# Shaping a minibinder against a GNAT acetyltransferase

The target is a GNAT family N-acetyltransferase from Corynebacterium. Its site consists of an exposed beta strand and the surrounding helices and loops.

Target sequence: MTPMQVHQLYKLRVDVFVAEQNCPFNEIDDQDAHPDTRHILVFDGDTLAGCARVFPTEDGSRFGRFVVHPDFRGSGLGPEIVRTGVAYTERFDGDLIVEAQSGLVGYYEQFGLVAEGEEFLDTGVPHRKMRLAR

Starting binder, 63 residues: MTFRVGKYRISIVDVKSMSPEMFVIMIVYYGLSIKTAAKVLGLSEEEVRELVREYKRERGLPQ

Structure prediction before any mutation:
Amino acid sequence: MTPMQVHQLYKLRVDVFVAEQNCPFNEIDDQDAHPDTRHILVFDGDTLAGCARVFPTEDGSRFGRFVVHPDFRGSGLGPEIVRTGVAYTERFDGDLIVEAQSGLVGYYEQFGLVAEGEEFLDTGVPHRKMRLAR
Amino acid sequence: MTFRVGKYRISIVDVKSMSPEMFVIMIVYYGLSIKTAAKVLGLSEEEVRELVREYKRERGLPQ
Repeated sequence: MTPMQVHQLYKLRVDVFVAEQNCPFNEIDDQDAHPDTRHILVFDGDTLAGCARVFPTEDGSRFGRFVVHPDFRGSGLGPEIVRTGVAYTERFDGDLIVEAQSGLVGYYEQFGLVAEGEEFLDTGVPHRKMRLAR
Repeated sequence: MTFRVGKYRISIVDVKSMSPEMFVIMIVYYGLSIKTAAKVLGLSEEEVRELVREYKRERGLPQ
């Protein structure tokens, strides 16, 4: 990643998670710097239109930090980012786990993820654990 | 890797090509731990602390 890519990525996360959704803490964590982490960056020209993060775990993989720039919503970009993350993580053995914001559970169900367990708070925002069995 | 879908360029990138200065920036401004940076850079924590201290000195930032 370049300094500009890091700046655009973090600005997009903060603009959406913090400013828009009032999710104030820990959207940027040390997992971003681990060598096995992959950042999905989607550009329209020089504009970062969307992003997500995937990484392997001992028992599978994770997808998260999924954001679509407000100006690009409704363009089919969101589903493309999720499909990219689902496809990329097939290289890892085990299930894909998403800790989804509760309002996005129905969205993720379209890709075959299934919610499990009880709702929990992450930085004060309700979430559900979701699993894509594979 | 990088590919296109319509007008969009999709890149899947890692941090392995990031400069040591970029890790220092992540510590100073974004809360990356010295422990994680040291592990990824293959440096001791003391070496990373020195990089952070020098970065701050060069820019007049408080230690």

All structures and binding outcomes here are computer predictions, not measurements. Each mutant is made from the running best and compared with it. Residues belong to the binder unless assigned to the target.

## The pairing strand and the helices

Q: Asp14 contacts target Met1 and Arg38, Met22 rests on target Pro3 and Val6, and Phe23 grazes target Ala33. What does Asp14Glu + Met22Gln + Phe23Leu do?

A: Predicted affinity is far lower. No reliable binding arrangement emerges, so contacts cannot explain why, though polar glutamine may suit the nonpolar patch poorly.

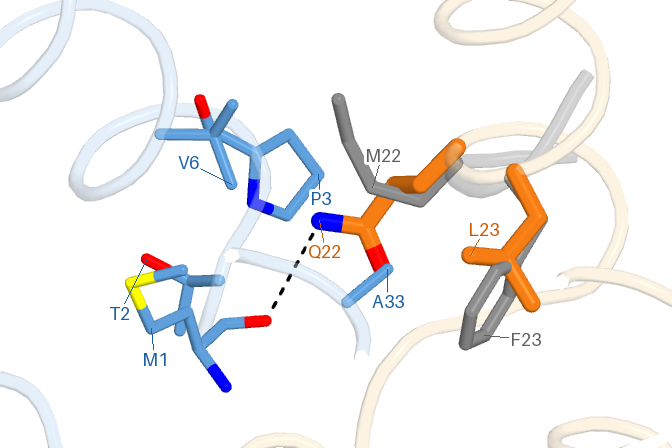
Met22Gln and Phe23Leu near target Pro3, Val6 and Ala33, with old side chains gray, new ones orange and target residues blue. The close-ups each come from a single predicted structure, whose polar contacts are dashed; the text goes by what most predictions agree on, which may be fewer bonds.

Q: Tyr8 nestles among target Val42, Asp44, Ala49, Phe72 and Leu77 and hydrogen-bonds to target Ser75. Val40 brushes target Ala33 and Pro35. How does Tyr8Asp + Val40Phe fare?

A: It is predicted to be severely damaging, and the binder cannot be placed with confidence. Putting a charge in a largely hydrophobic pocket is a plausible cause, though bulk at position 40 may contribute.

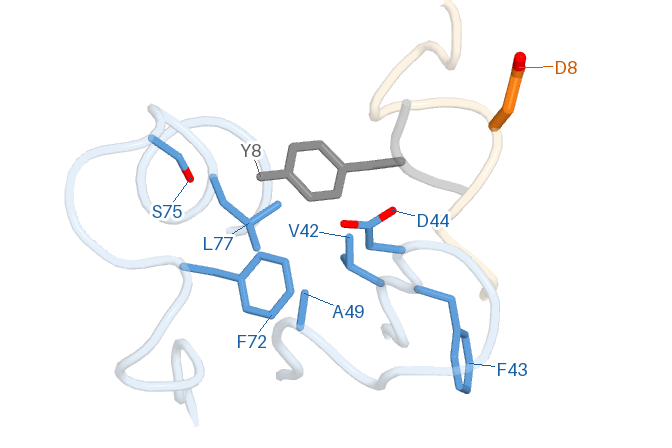
Tyr8Asp, overlaid on the earlier pose, among target Val42, Phe72 and Leu77.

Q: Val5 lies against target Glu80, and Val40 skims target Ala33 and Pro35. What about Val5Ile + Val40Thr?

A: Predicted affinity is higher, making this the running best. Ile5 keeps the old contact, while Thr40 hydrogen-bonds to the backbone of target Ala33 and rests on target Pro35. Thr36 also reaches target Ala33. Threonine probably helps by adding a hydroxyl without extra bulk, but neither change is tested alone.

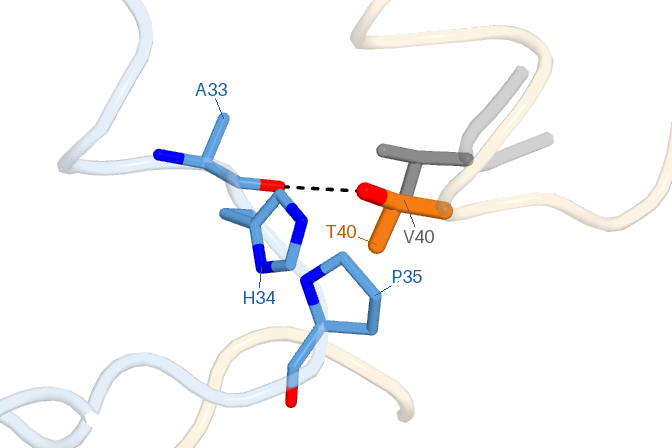
Val40Thr beside target Ala33, His34 and Pro35.

Q: Val13 touches target Met1, His39 and Leu41, pairing backbones with that histidine. What follows from Val13His?

A: It is predicted to be tolerated, without displacing the running best. Packing against target His39 goes, and Asp14 trades its backbone bond to target Met1 for a salt bridge with target Arg38. The strand pairing survives, which may explain the tolerance.

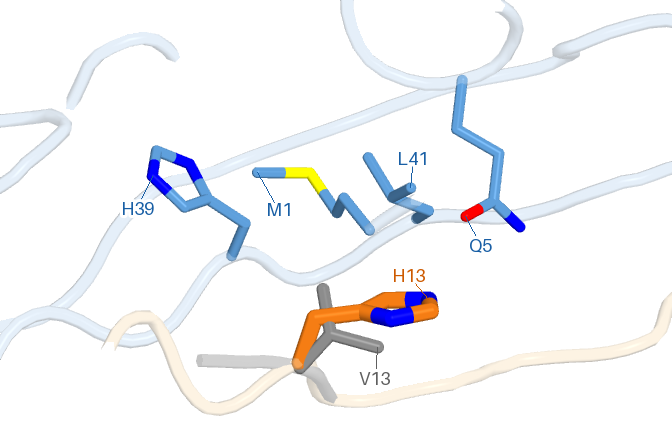
Val13His near target Met1, His39 and Leu41.

Q: Arg9 pairs backbones with target Phe43 and leans against it. Does Arg9Lys matter?

A: Predicted affinity is about the same, so Arg9 stays. Lysine loses the packing but keeps the backbone bond, suggesting that this packing adds little.

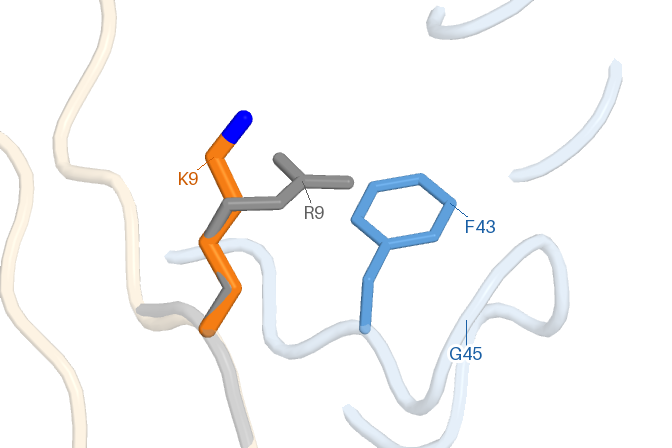
Arg9Lys beside target Phe43 and Gly45.

Q: Met18 touches target Met1, while Met22 covers target Pro3 and Val6. What comes of Met18Glu + Met22Tyr?

A: The pair is predicted to impair binding and is dropped. Glu18 gains a hydrogen bond to the backbone of target Met1, but Tyr22 loses target Pro3, and Tyr30 leaves target Tyr10. A rigid ring may fit this surface less well than flexible methionine.

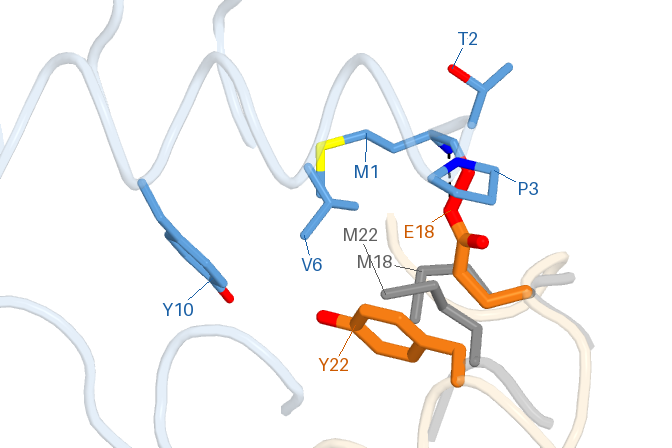
Met18Glu and Met22Tyr near target Met1, Pro3, Val6 and Tyr10.

Q: Arg9 lies along target Phe43, and Asp14 meets target Met1 and Arg38. Where does Arg9Leu + Asp14Asn lead?

A: Predicted affinity is lower, and the running best stands. Leu9 keeps only its backbone bond, while Asn14 stays against target Arg38 but loses its bond to target Met1. Since lysine sheds the same packing at position 9 harmlessly, removing the negative charge beside target Arg38 is a reasonable suspect.

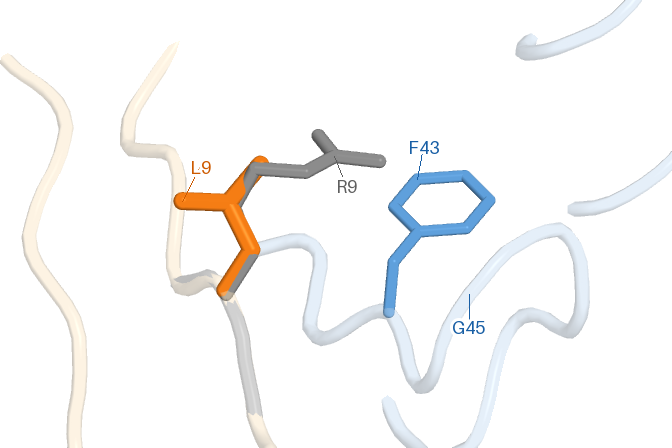
Arg9Leu beside target Phe43 and Gly45.

## The strand's center and the hairpin turn

Q: Ile10 contacts target Val42, and Phe23 just reaches target Ala33. What happens with Ile10Trp + Phe23Val?

A: The mutant is predicted to be damaging and is set aside. Trp10 spreads across target Ile40, Val42, Leu77, Glu80, Ile81 and Thr84, yet Ile5, Tyr8 and Ile12 lose interactions, and Val23 has no stable contact. The large ring may win its contacts by displacing its neighbors.

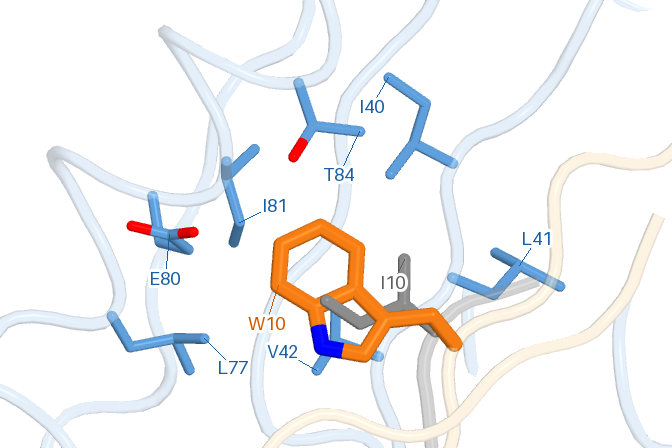
Ile10Trp among target Ile40, Val42, Leu77, Glu80 and Thr84.

Q: In the turn, Lys7 forms a salt bridge with target Asp44. What is the effect of Lys7His?

A: Predicted binding hardly moves, and Lys7 remains. Histidine still lies against target Asp44 without the salt bridge, so that charge pair appears dispensable.

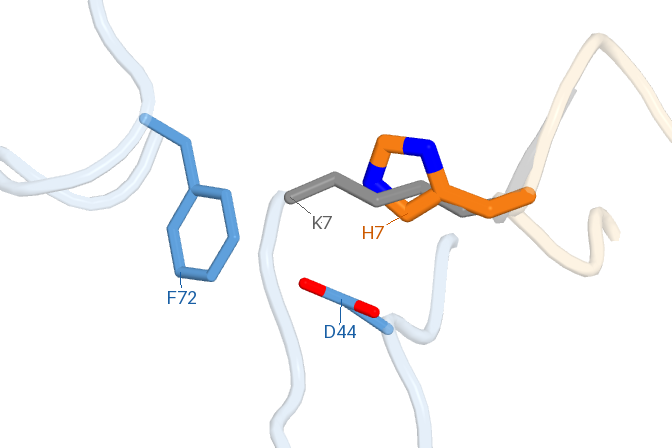
Lys7His near target Asp44 and Phe72.

Q: Ile10 still sits against target Val42. How does Ile10Val compare?

A: This change is predicted to be advantageous and enters the running best. Val10 keeps its partner, Ile12 shifts from target Thr84 to target Ile40, Asp14 forms a salt bridge with target Arg38, and Val15 reaches target His34, although Val13 loses some packing. The smaller side chain may let the strand settle more comfortably.

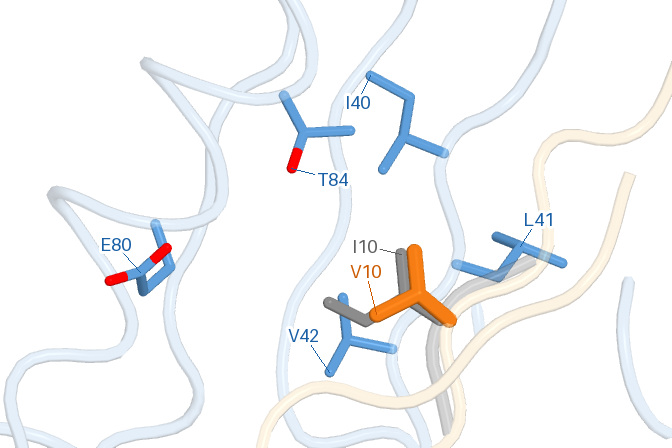
Ile10Val near target Ile40, Val42 and Thr84.

## The loops and their neighbors

Q: Phe3 grazes target Thr84. Val15 fits against target Ala33, His34 and Thr37, sharing a backbone bond with that threonine. What does Phe3Tyr + Val15Ala bring?

A: Predicted affinity is much lower, so neither is kept. Tyr3 remains peripheral, while Ala15 retains only target Ala33. Losing the grip on this target loop probably outweighs new contacts from Val13 and Ser17.

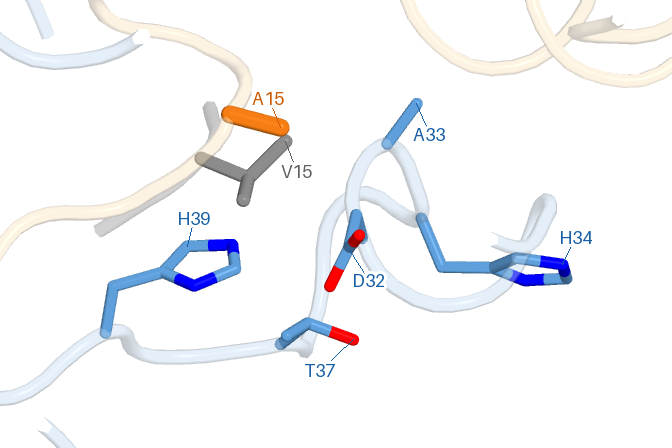
Val15Ala beside target Ala33, His34 and Thr37.

Q: Lys7 pairs with target Asp44, and Ser33 hydrogen-bonds to target Asp30 through both backbone and side chain. What about Lys7Met + Ser33Ala?

A: Together they are predicted to impair binding and are discarded. Met7 only brushes target Phe43 and Asp44, and Ala33 keeps just the backbone bond. Given the tolerance of His7, the missing hydroxyl or looser turn packing seems a likelier cause than the lost salt bridge.

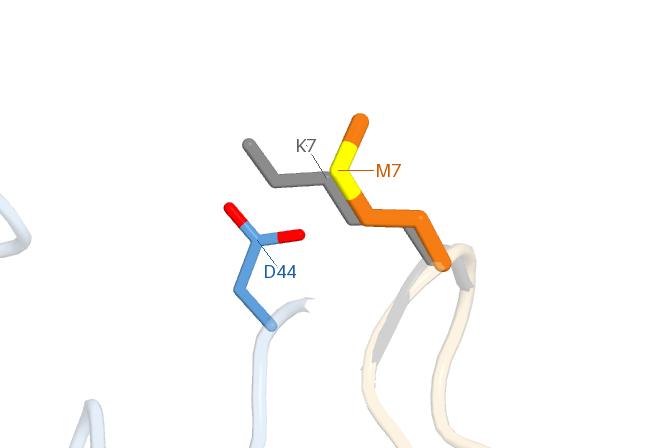
Lys7Met beside target Asp44.

Q: Val13 pairs with target His39, Tyr30 touches target Val6 and Tyr10, and Leu32 meets target Asp30 and Ala33. How does Val13Leu + Tyr30Pro + Leu32Phe do?

A: Predicted affinity is far lower, leaving the running best in place. There is no trustworthy complex to inspect. Proline may disturb the first helix while removing an aromatic contact, but the other changes could also contribute.

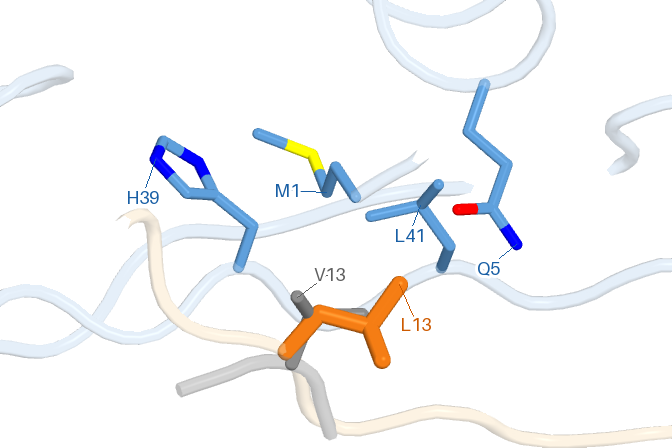
Val13Leu near target Met1, His39 and Leu41.

## The strand and its flanks

Q: Arg9 contacts target Phe43 and now hydrogen-bonds to the backbone of target Gly45. Ser11 pairs with target Leu41, and Ser19 has no lasting target contact. What results from Arg9Glu + Ser11Gln + Ser19Thr?

A: The mutant is predicted to improve binding and becomes the running best. Both strand pairings persist, Gln11 adds packing against target Phe43, Glu21 reaches target Pro3, and Val13 and Met22 meet target Met1. Some contacts lapse, including Tyr8's bond to target Ser75. Glutamine's longer reach may help, though no change is isolated.

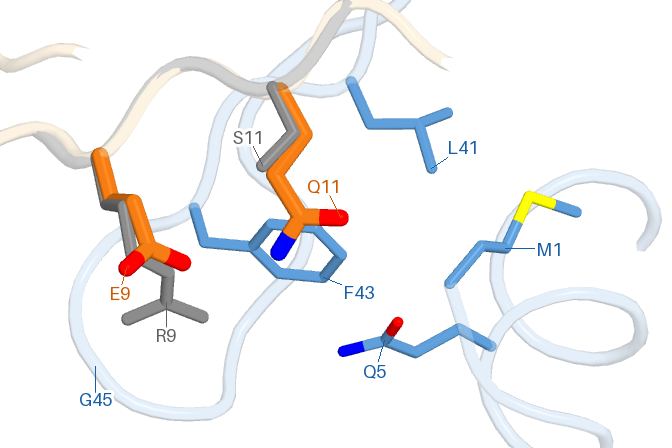
Ser11Gln and Arg9Glu near target Leu41, Phe43 and Gly45.

Q: Val10 touches target Val42, Gln11 meets target Leu41 and Phe43, and Glu21 rests on target Pro3. What does Val10Ala + Gln11Glu + Glu21Lys do?

A: It is predicted to be strongly damaging and is not retained. Ala10 scarcely reaches the target, Glu11 keeps only its backbone bond, and Lys21 has no steady partner. Alanine may be too small here, though all three positions lose packing.

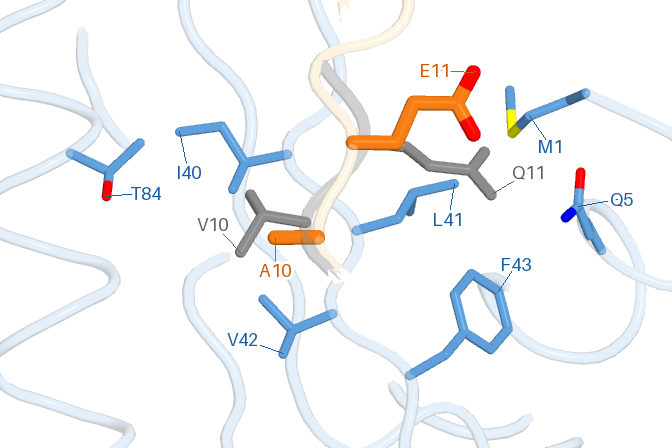
Gln11Glu and Val10Ala along target Leu41, Val42 and Phe43.

Q: Val15 contacts target Ala33, His34 and Thr37, Phe23 now rests on target Ala33, and Ser33 bonds to target Asp30. How does Val15Leu + Phe23Leu + Ser33Phe fare?

A: Predicted affinity is much lower, and the running best holds. Leu15 keeps only target Ala33, Leu23 loses steady contact, and Phe33 swaps the side-chain hydrogen bond for packing. Leucine and alanine forfeit the same contacts at position 15, suggesting that valine's shape matters.

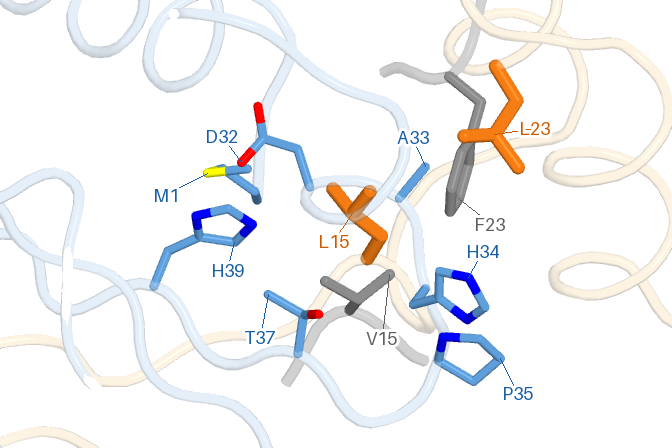
Val15Leu and Phe23Leu near target Ala33, His34 and Thr37.

## The whole interface

The overall best carries Val5Ile + Arg9Glu + Ile10Val + Ser11Gln + Ser19Thr + Val40Thr. Its predicted affinity is far higher than the starting binder's, and its interface is modelled with confidence.

Final sequence: MTFRIGKYEVQIVDVKSMTPEMFVIMIVYYGLSIKTAAKTLGLSEEEVRELVREYKRERGLPQ

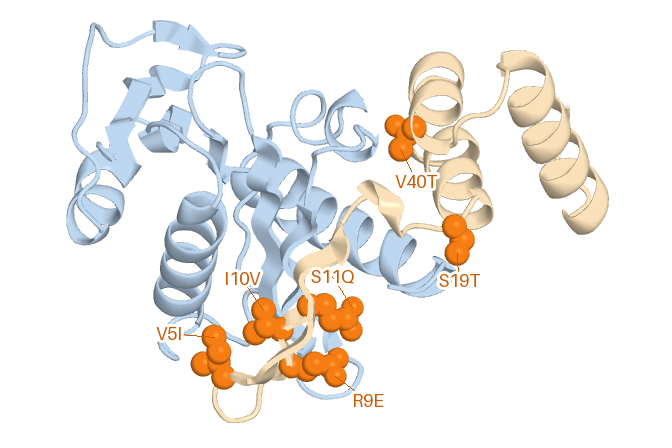
The final complex, with the target pale blue, the binder pale orange and side chains that differ from the start as orange spheres.

The predictions favor a strand whose positions 9, 11, 13 and 15 pair backbones with target Phe43, Leu41, His39 and Thr37. Valine at 10 has the clearest support, while positions 7, 9 and 13 allow some variety. Combined changes suggest an aromatic at 8 for the hydrophobic pocket, glutamine at 11, aspartate at 14 facing target Arg38, and valine at 15.

Around the strand, they favor flexible, nonpolar Met22, aromatics at 23 and 30, and small hydroxyl side chains at 33, 36 and 40 to bond with target Asp30 and Ala33. They caution against a charge at 8, very large or very small residues at 10, resizing Val15, proline in the first helix and removing Ser33's hydroxyl, although each warning rests on mutants with several changes.